Interviewer: How does a small protein cover a greasy helical surface while also satisfying the backbone hydrogen bonds of an exposed strand edge? That is the problem posed by prophage minor tail protein Z (GPZ) from Clostridium.

The target sequence is: MAVNIKIDDSELRKSLSKLSEFPKEIPKATNAALNRTITFVNKNIKKEVSGEYSIKSGEVAQTLKVKKSTTNNLSATITSIGRPITLSHFPANLKSGWTKGSNLKVKVKKSGYKKINTHPRAFVTAIGGNLHIVRRETSKQYPIKVLKTLSVPQMVSNSELSENILEQANEQLKNRINHEIEFRLNKLTSRR

The starting minibinder is: MEVAEITLPLGPDAEHGPRITYRDLDDPDSRRPPVFDRPVDDDDPLALLLTLLRARQAERDRRR

Predicted complex (target, then binder):
């Protein structure tokens, strides 16, 4: 649970003015805050995505790459790269043996099962010893197509999740900036 | 192949706040507005920090 801390603007302005007298301290504070924040965001993405979708946090983590800030480029970035995920990856209401498609449901979100409504109908078949959810591409028996759904990048980009992720990132960044400024100012003034 | 990117810019050249973008690398028309974009609030410490970073950059540019 995050606690929002309101910062007195006049005290912050005084601290920043004092710290600005040391030319490299403002970029250093900014860099440290960005990198602490991006570490938090990385963890929070895993939590938010795996909390909403039927996917493990480790699977989310495998899509993520972090680019940390430097003092010469004060920007931190997380990138999620991935492909659409097969429906068979998710929990499904499969009966033992082969199932014809109109009652086939899959739990992509943890909120519940959703019916698969494709034309032609989706069905389950074994491919290489694993069950897959497929459909025929035409009215002919073959070829068949393995059905897929969202990618992790699409899950991250879900409007509700993305809003939560960014709001928490922004609040964390504000808190880390304040901490870094106070830490560095205290260190410098106590040595005077 | 699909990409979501979360960016936290806070340097003197920053033109936006925290932002999420999405694109499909296999779709040439996948350029989209940011999925979510949080502007810098004039009353928060990020705005004060940006002002100081920009002033420092301007001072360095004048000394060249």
């Amino acid at each position: 649970m995050a606690v929002n801390i309101k910062i007195d603007d006049s005290e912050l302005r005084k601290s920043l003015s004092k710290l600005s007298e040391f030319p490299k301290e403002i970029p250093k504070a900014t860099n440290a805050a960005l990198n602490r924040t991006i570490t938090f965001v990385n963890k929070n993405i895993k939590k938010e995505v795996s909390g909403e979708y039927s996917i493990k946090s480790g699977e989310v983590a495998q899509t993520l790459k972090v680019k940390k800030s430097t003092t010469n480029n004060l920007s931190a970035t997380i990138t999620s790269i991935g492909r659409p995920i097969t429906l068979s990856h998710f929990p499904a209401n499969l009966k033992s043996g082969w199932t014809k498609g109109s009652n086939l449901k899959v739990k992509v979100k943890k909120s519940g099962y959703k019916k698969i409504n494709t034309h032609p109908r989706a069905f389950v078949t074994a491919i290489g010893g694993n069950l897959h959810i497929v459909r025929r591409e035409t009215s002919k028996q073959y070829p068949i197509k393995v059905l897929k759904t969202l990618s992790v990048p699409q899950m991250v980009s879900n409007s509700e999740l993305s809003e939560n992720i960014l709001e928490q990132a922004n609040e964390q960044l504000k808190n880390r900036i304040n901490h870094e400024i106070e830490f560095r100012l205290n260190k410098l003034t106590s040595r005077r | 192949m699909e990409v979501a990117e979360i960016t936290l810019p806070l340097g003197p050249d920053a033109e936006h706040g925290p932002r999420i973008t999405y694109r499909d690398l296999d779709d040439p028309d996948s350029r989209r507005p940011p999925v979510f974009d949080r502007p810098v609030d004039d009353d928060d410490p990020l705005a004060l920090l940006l002002t100081l970073l920009r002033a420092r950059q301007a001072e360095r540019d004048r000394r060249r």

Designer: The binder pairs its first strand with the target's and lays its helix against the target's helices. Nothing here is measured in a lab: every structure and effect is a computed prediction. Mutations are always in the binder, and carry forward only if they improve on the current lead.

Interviewer: What happens in the first round, with Leu10Ile and Arg19Gln?

Designer: The pair is predicted to weaken binding. In the loop after the first strand, isoleucine keeps target Thr30 and Leu34 but loses Leu173 and the backbone hydrogen bond to Leu74. Position 19 only grazes target Leu166 either way, so the loop is the likelier cause.

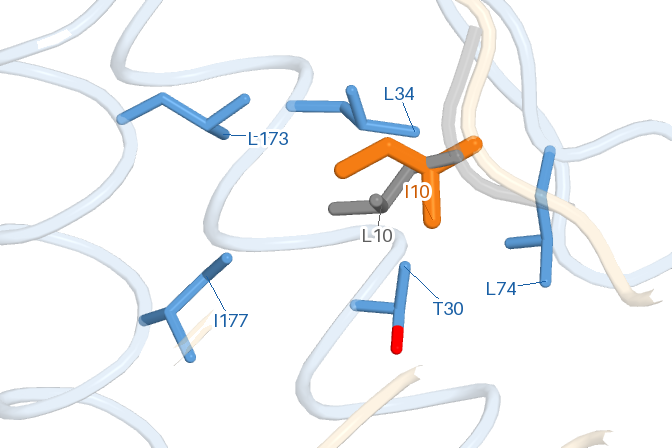
Leu10Ile near target Thr30, Leu34 and Leu173, with the old side chain gray, the new orange and target residues blue. Only one of the repeated predictions is pictured each time, with dashes for its possible hydrogen bonds; only those that persist from model to model count as bonds in the text.

Interviewer: And Leu8Val with Arg56Lys?

Designer: Predicted binding holds steady. Valine trades target Thr37 and Ile38 for Leu34, keeping the strand's hydrogen bond to Ala76. In the helix, lysine gives up arginine's contacts with target Pro23 and Pro27, apparently at little cost.

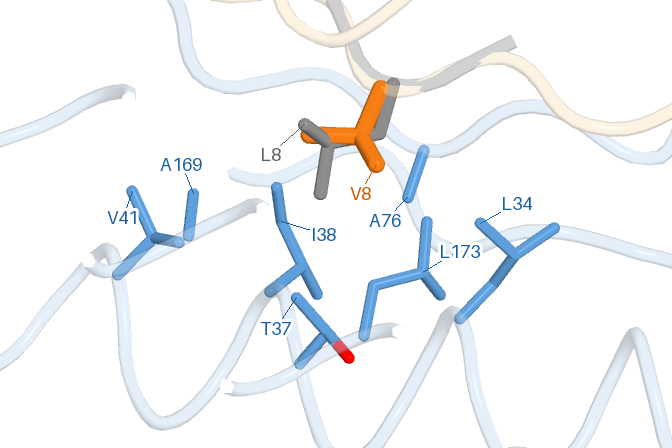
Leu8Val among target Leu34, Thr37, Ile38 and Ala76.

Interviewer: What about Pro34Val and Phe36Arg, in the third strand?

Designer: These are predicted to strengthen binding, and they enter the current lead. Phenylalanine lay against target Glu163 and Leu166; arginine hydrogen-bonds to the backbone of Ser159 and meets Ser162 and Glu163. A positive side chain plausibly suits this polar, acidic patch. Position 34 has no lasting target contact, though valine may favor the strand, so the credit cannot be divided.

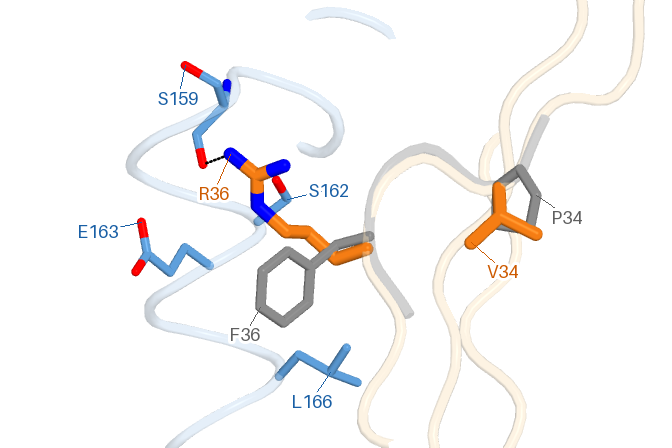
Phe36Arg and Pro34Val, with target Ser159, Ser162, Glu163 and Leu166.

Interviewer: Met1Phe with Arg56Gln?

Designer: No real change in binding is predicted. At the binder's tip, phenylalanine still covers target Ile81 and Arg83, though not Gly82. Glutamine keeps the hydrogen bond to the backbone of target Pro23, suggesting that position 56 needs no charge.

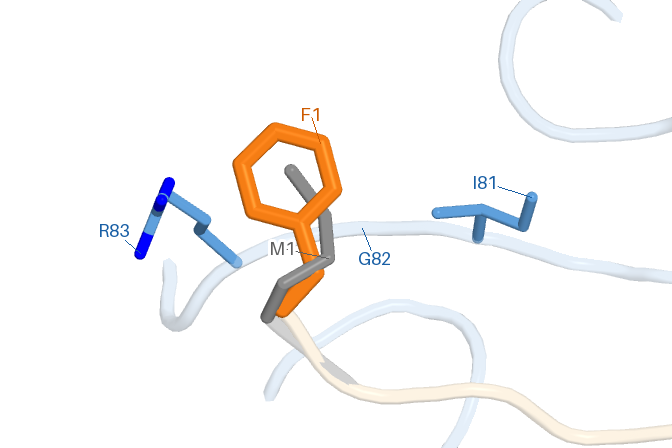
Met1Phe beside target Ile81, Gly82 and Arg83.

Interviewer: How do Leu46Phe and Leu52Lys fare in the helix?

Designer: Binding is predicted to weaken. Leu46 touched target Lys174 and Ile177, whereas phenylalanine finds no stable partner. Lys52 leaves target Leu16 for a salt bridge with Glu182, while binder Asp44 loses its bridge to Lys174. The new charge pair seemingly cannot replace that packing.

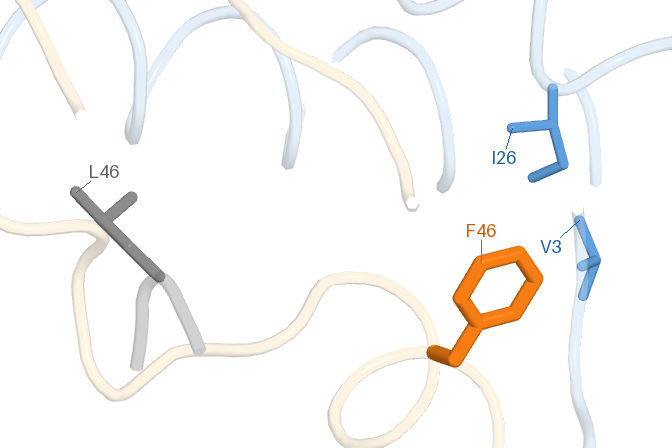
Leu46Phe, with the old binder laid onto the new pose and target Val3 and Ile26 drawn.

Interviewer: Glu2Lys and Leu8Gln, in the first strand?

Designer: Together they are predicted to weaken binding. Lysine keeps the backbone pairing with target Gly82 but loses glutamate's hydrogen bond to Ser151. Glutamine shifts from target Thr37 and Ile38 to Leu34 and Leu173, greasy company for a polar amide. Either could be responsible.

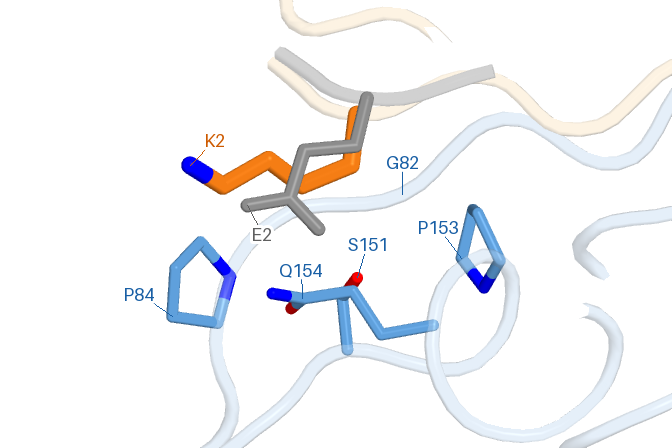
Glu2Lys near target Gly82, Ser151 and Gln154.

Interviewer: What comes of Pro45Val and Leu49Glu?

Designer: They are predicted to weaken binding sharply, leaving no trustworthy bound structure. Pro45 began the helix against target Asp9 and Leu12, and Leu49 met Leu16 and Ile177. Burying a carboxylate there is probably costly, though losing proline may also matter.

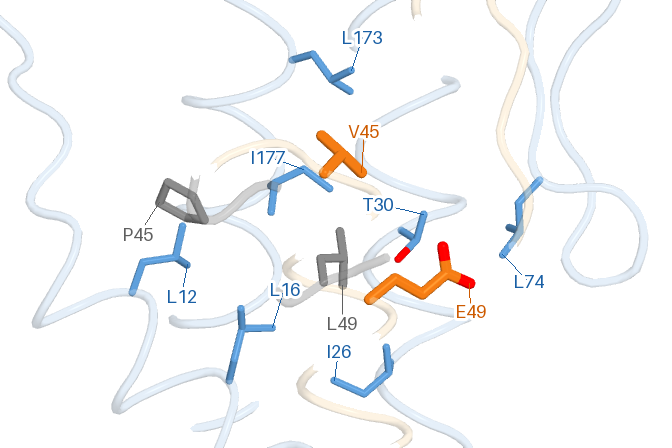
Pro45Val and Leu49Glu laid onto the earlier pose, near target Leu12, Leu16 and Ile177.

Interviewer: Leu10Asn with Val35Glu?

Designer: This round is predicted to weaken binding. Asparagine hydrogen-bonds to the backbone of target Leu74 but abandons Thr30, Leu34 and Leu173, a pocket that presumably favors hydrocarbon. Position 35 loses its faint contact with target Ser157 and Ser162.

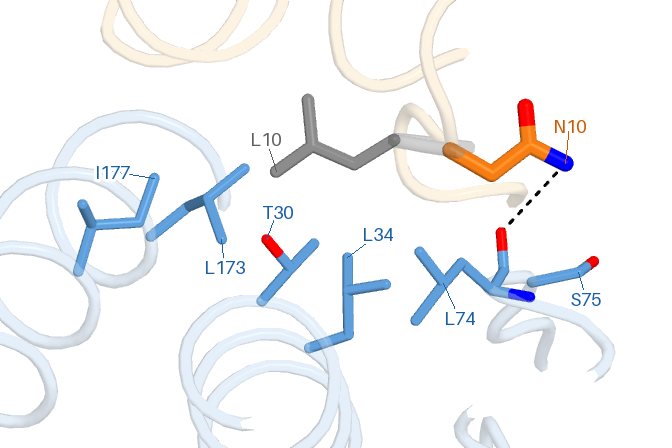
Leu10Asn with target Thr30, Leu34, Leu74 and Leu173.

Interviewer: And Leu48Ile with Arg56Ile?

Designer: Predicted binding stays about level. Ile48 retains target Arg13 and Leu16. Ile56 rests against target Pro23 and Ile26 without arginine's hydrogen bond, so that bond looks dispensable.

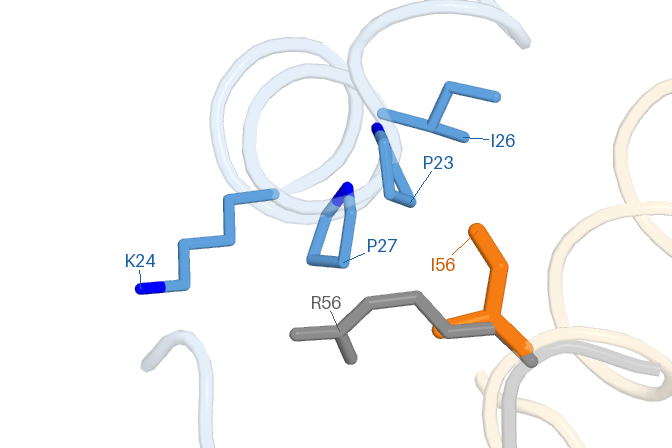
Arg56Ile beside target Pro23, Ile26 and Pro27.

Interviewer: What do Ile6Arg and Leu46Lys do?

Designer: They are predicted to weaken binding greatly, and the binder's placement becomes uncertain. Ile6 sat against target Ile45 while pairing with Ile78, so arginine would put charge into a hydrophobic seam. Lys46 could also repel target Lys174. Both explanations are inferred from the earlier structure.

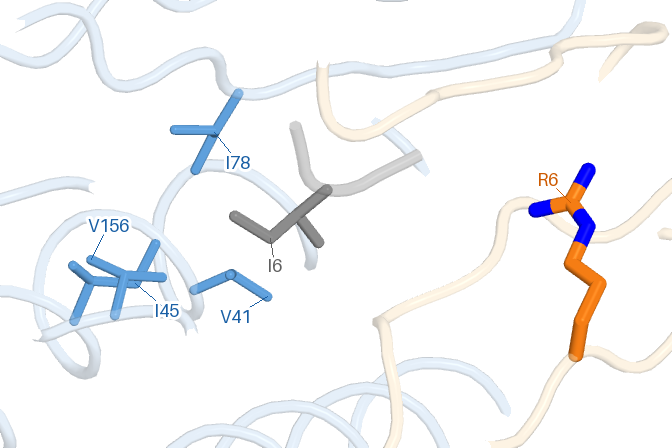
Ile6Arg laid onto the earlier pose, among target Val41, Ile45, Ile78 and Val156.

Interviewer: Met1Ile and Tyr22Ala?

Designer: The combination is predicted to weaken binding. Ile1 keeps only target Arg83. In the second strand, tyrosine covered target Pro153, Gln154 and Ser157, while alanine just brushes Ser157. Binder Glu2 also loses its hydrogen bond to Ser151, so this whole corner may loosen.

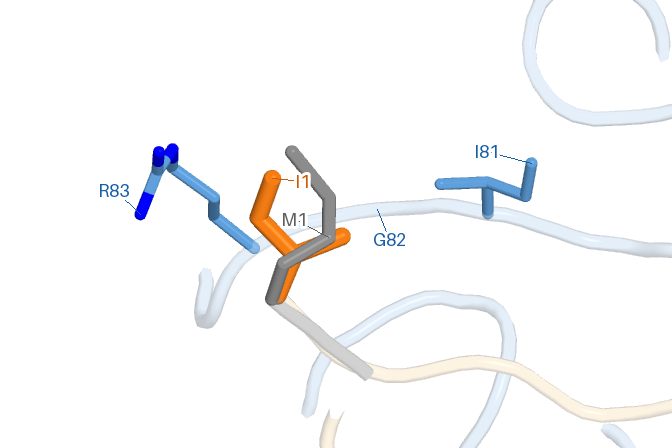
Met1Ile beside target Ile81, Gly82 and Arg83.

Interviewer: How about Val3Thr with Tyr22Gln?

Designer: Here binding is predicted to weaken severely, with no reliable arrangement of the complex. Threonine puts a hydroxyl where valine met target Ile81, and glutamine removes the ring from target Pro153. Both variants lacking Tyr22 suffer, hinting that the ring matters, but neither isolates it.

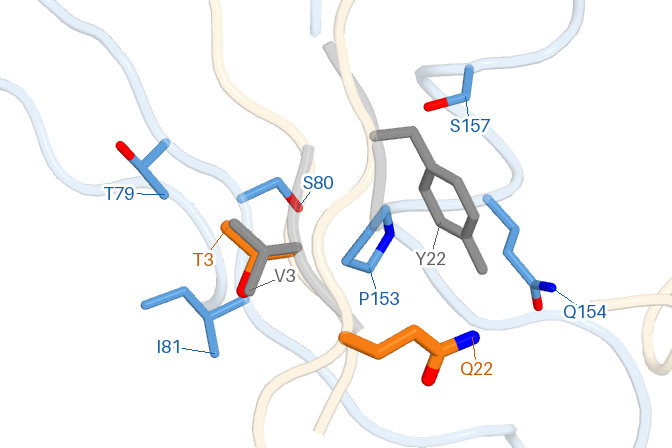
Val3Thr and Tyr22Gln near target Ile81, Pro153 and Gln154.

Interviewer: Leu10Ile, this time with Arg56Ala?

Designer: That pairing is predicted to weaken binding. Isoleucine keeps leucine's partners here, so its contacts offer no explanation, and alanine scarcely reaches target Pro23. Since other replacements at 56 are tolerated and Leu10Ile also features in an earlier setback, I suspect isoleucine's shape, without excluding alanine.

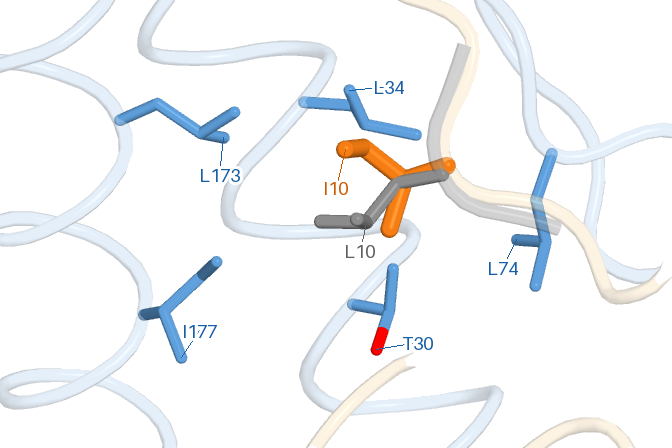
Leu10Ile among target Thr30, Leu34, Leu74 and Leu173.

Interviewer: Met1Trp and Thr7Gly?

Designer: These are predicted to weaken binding. Tryptophan keeps target Ile81, Gly82 and Arg83, and position 7 only skims the target's strand before and after. The contacts explain little, though flexible glycine may destabilize the binder's strand.

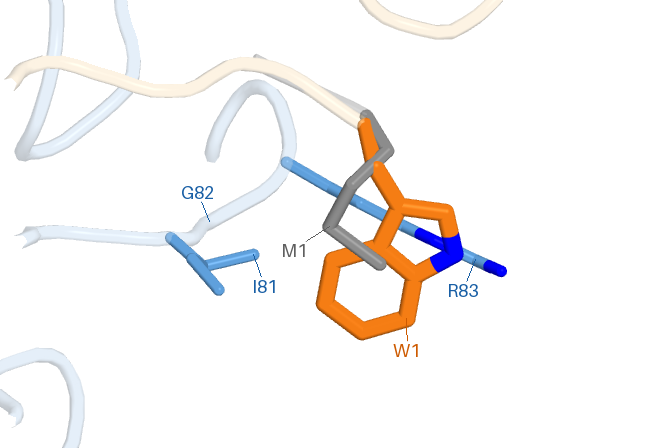
Met1Trp against target Ile81, Gly82 and Arg83.

Interviewer: What of Leu8Met with Leu10Val?

Designer: Binding is predicted to weaken. Methionine keeps target Thr37 and Ile38 and adds Leu34, but the shorter Val10 misses Leu173. That fits a preference for leucine at 10, although methionine's share is unknown.

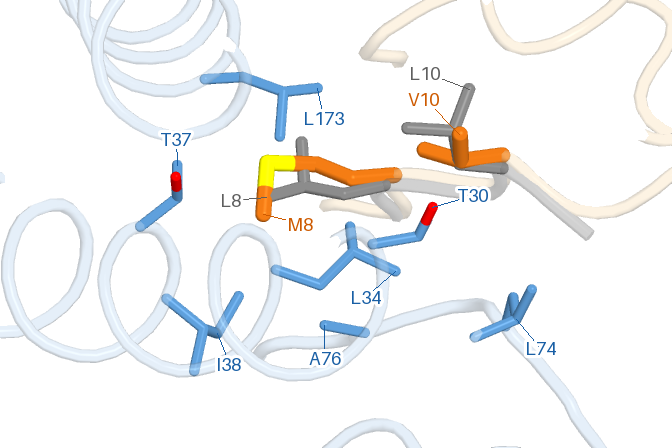
Leu8Met and Leu10Val near target Leu34, Thr37, Ile38 and Leu173.

Interviewer: And Arg31Glu with Pro33Arg?

Designer: They are predicted to strengthen binding, so both join the current lead. Neither position, in the loop and third strand, holds a target contact before or after. Elsewhere, binder Pro45 gains target Arg13, and binder Arg56 gains Lys24. The benefit may come through the binder's own fold, but the contacts do not establish that.

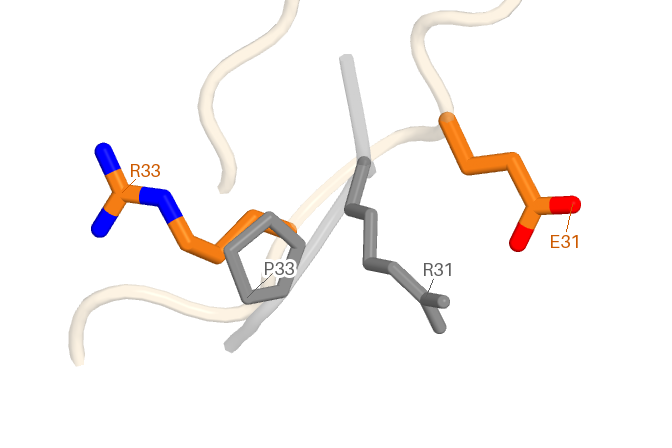
Arg31Glu and Pro33Arg, with no target residue close enough to draw.

Interviewer: Leu48Ile with Leu49Ala?

Designer: Binding is predicted to be essentially unchanged. Both positions lose target Leu16, although Ala49 still touches Ile177. Set beside the glutamate variant, this suggests that position 49 accepts shrinking more readily than charge.

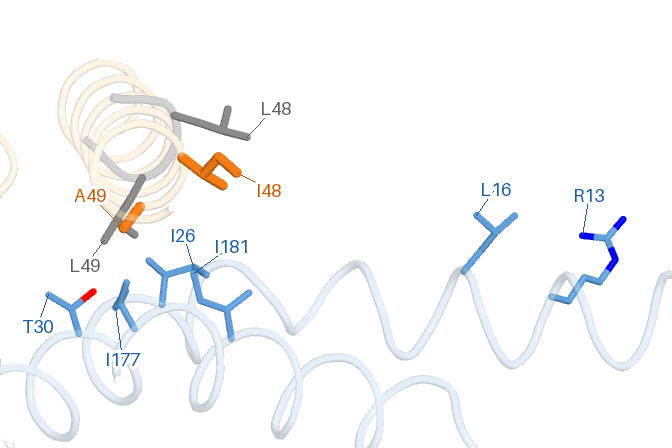
Leu49Ala and Leu48Ile near target Arg13, Leu16 and Ile177.

Interviewer: Which design comes out best overall?

Designer: The one carrying Arg31Glu, Pro33Arg, Pro34Val and Phe36Arg. It is predicted to bind far more strongly than the start, with a confidently modelled interface in which binder Arg36 and Arg38 both form salt bridges with target Glu163.

Its sequence is: MEVAEITLPLGPDAEHGPRITYRDLDDPDSERRVVRDRPVDDDDPLALLLTLLRARQAERDRRR

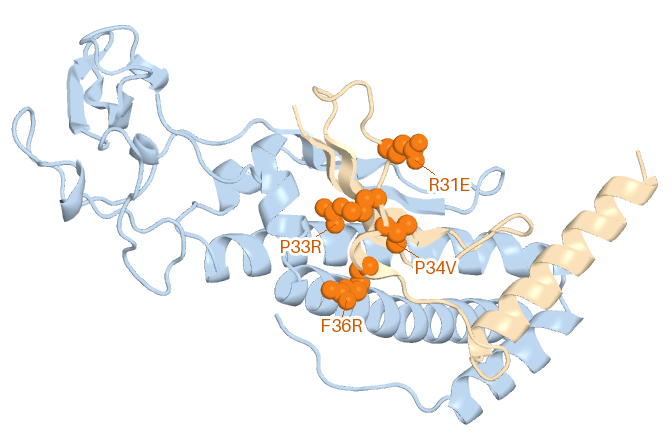
The final complex, target pale blue and binder pale orange, with side chains that differ from the start as orange spheres.

Interviewer: So what does this target want from a binder?

Designer: The predictions favor backbone pairing along the target's edge from Leu74 to Gly82, supported by nonpolar binder residues at 3, 6 and 8. They favor leucine at 10 for the pocket of target Thr30, Leu34 and Leu173, tyrosine at 22 over target Pro153, and arginine at 36 beside target Ser159 and Glu163. The binder's helix should offer a hydrophobic face, including Leu46 and Leu52, toward target Leu16, Ile177 and their neighbors, while positions 48 and 56 allow some variety.

Because the mutations come in pairs, these preferences remain inferences. The predictions argue against charge at binder positions 6 and 49, glycine in the pairing strand, removing the ring at 22, and replacing Leu10, even with a close relative.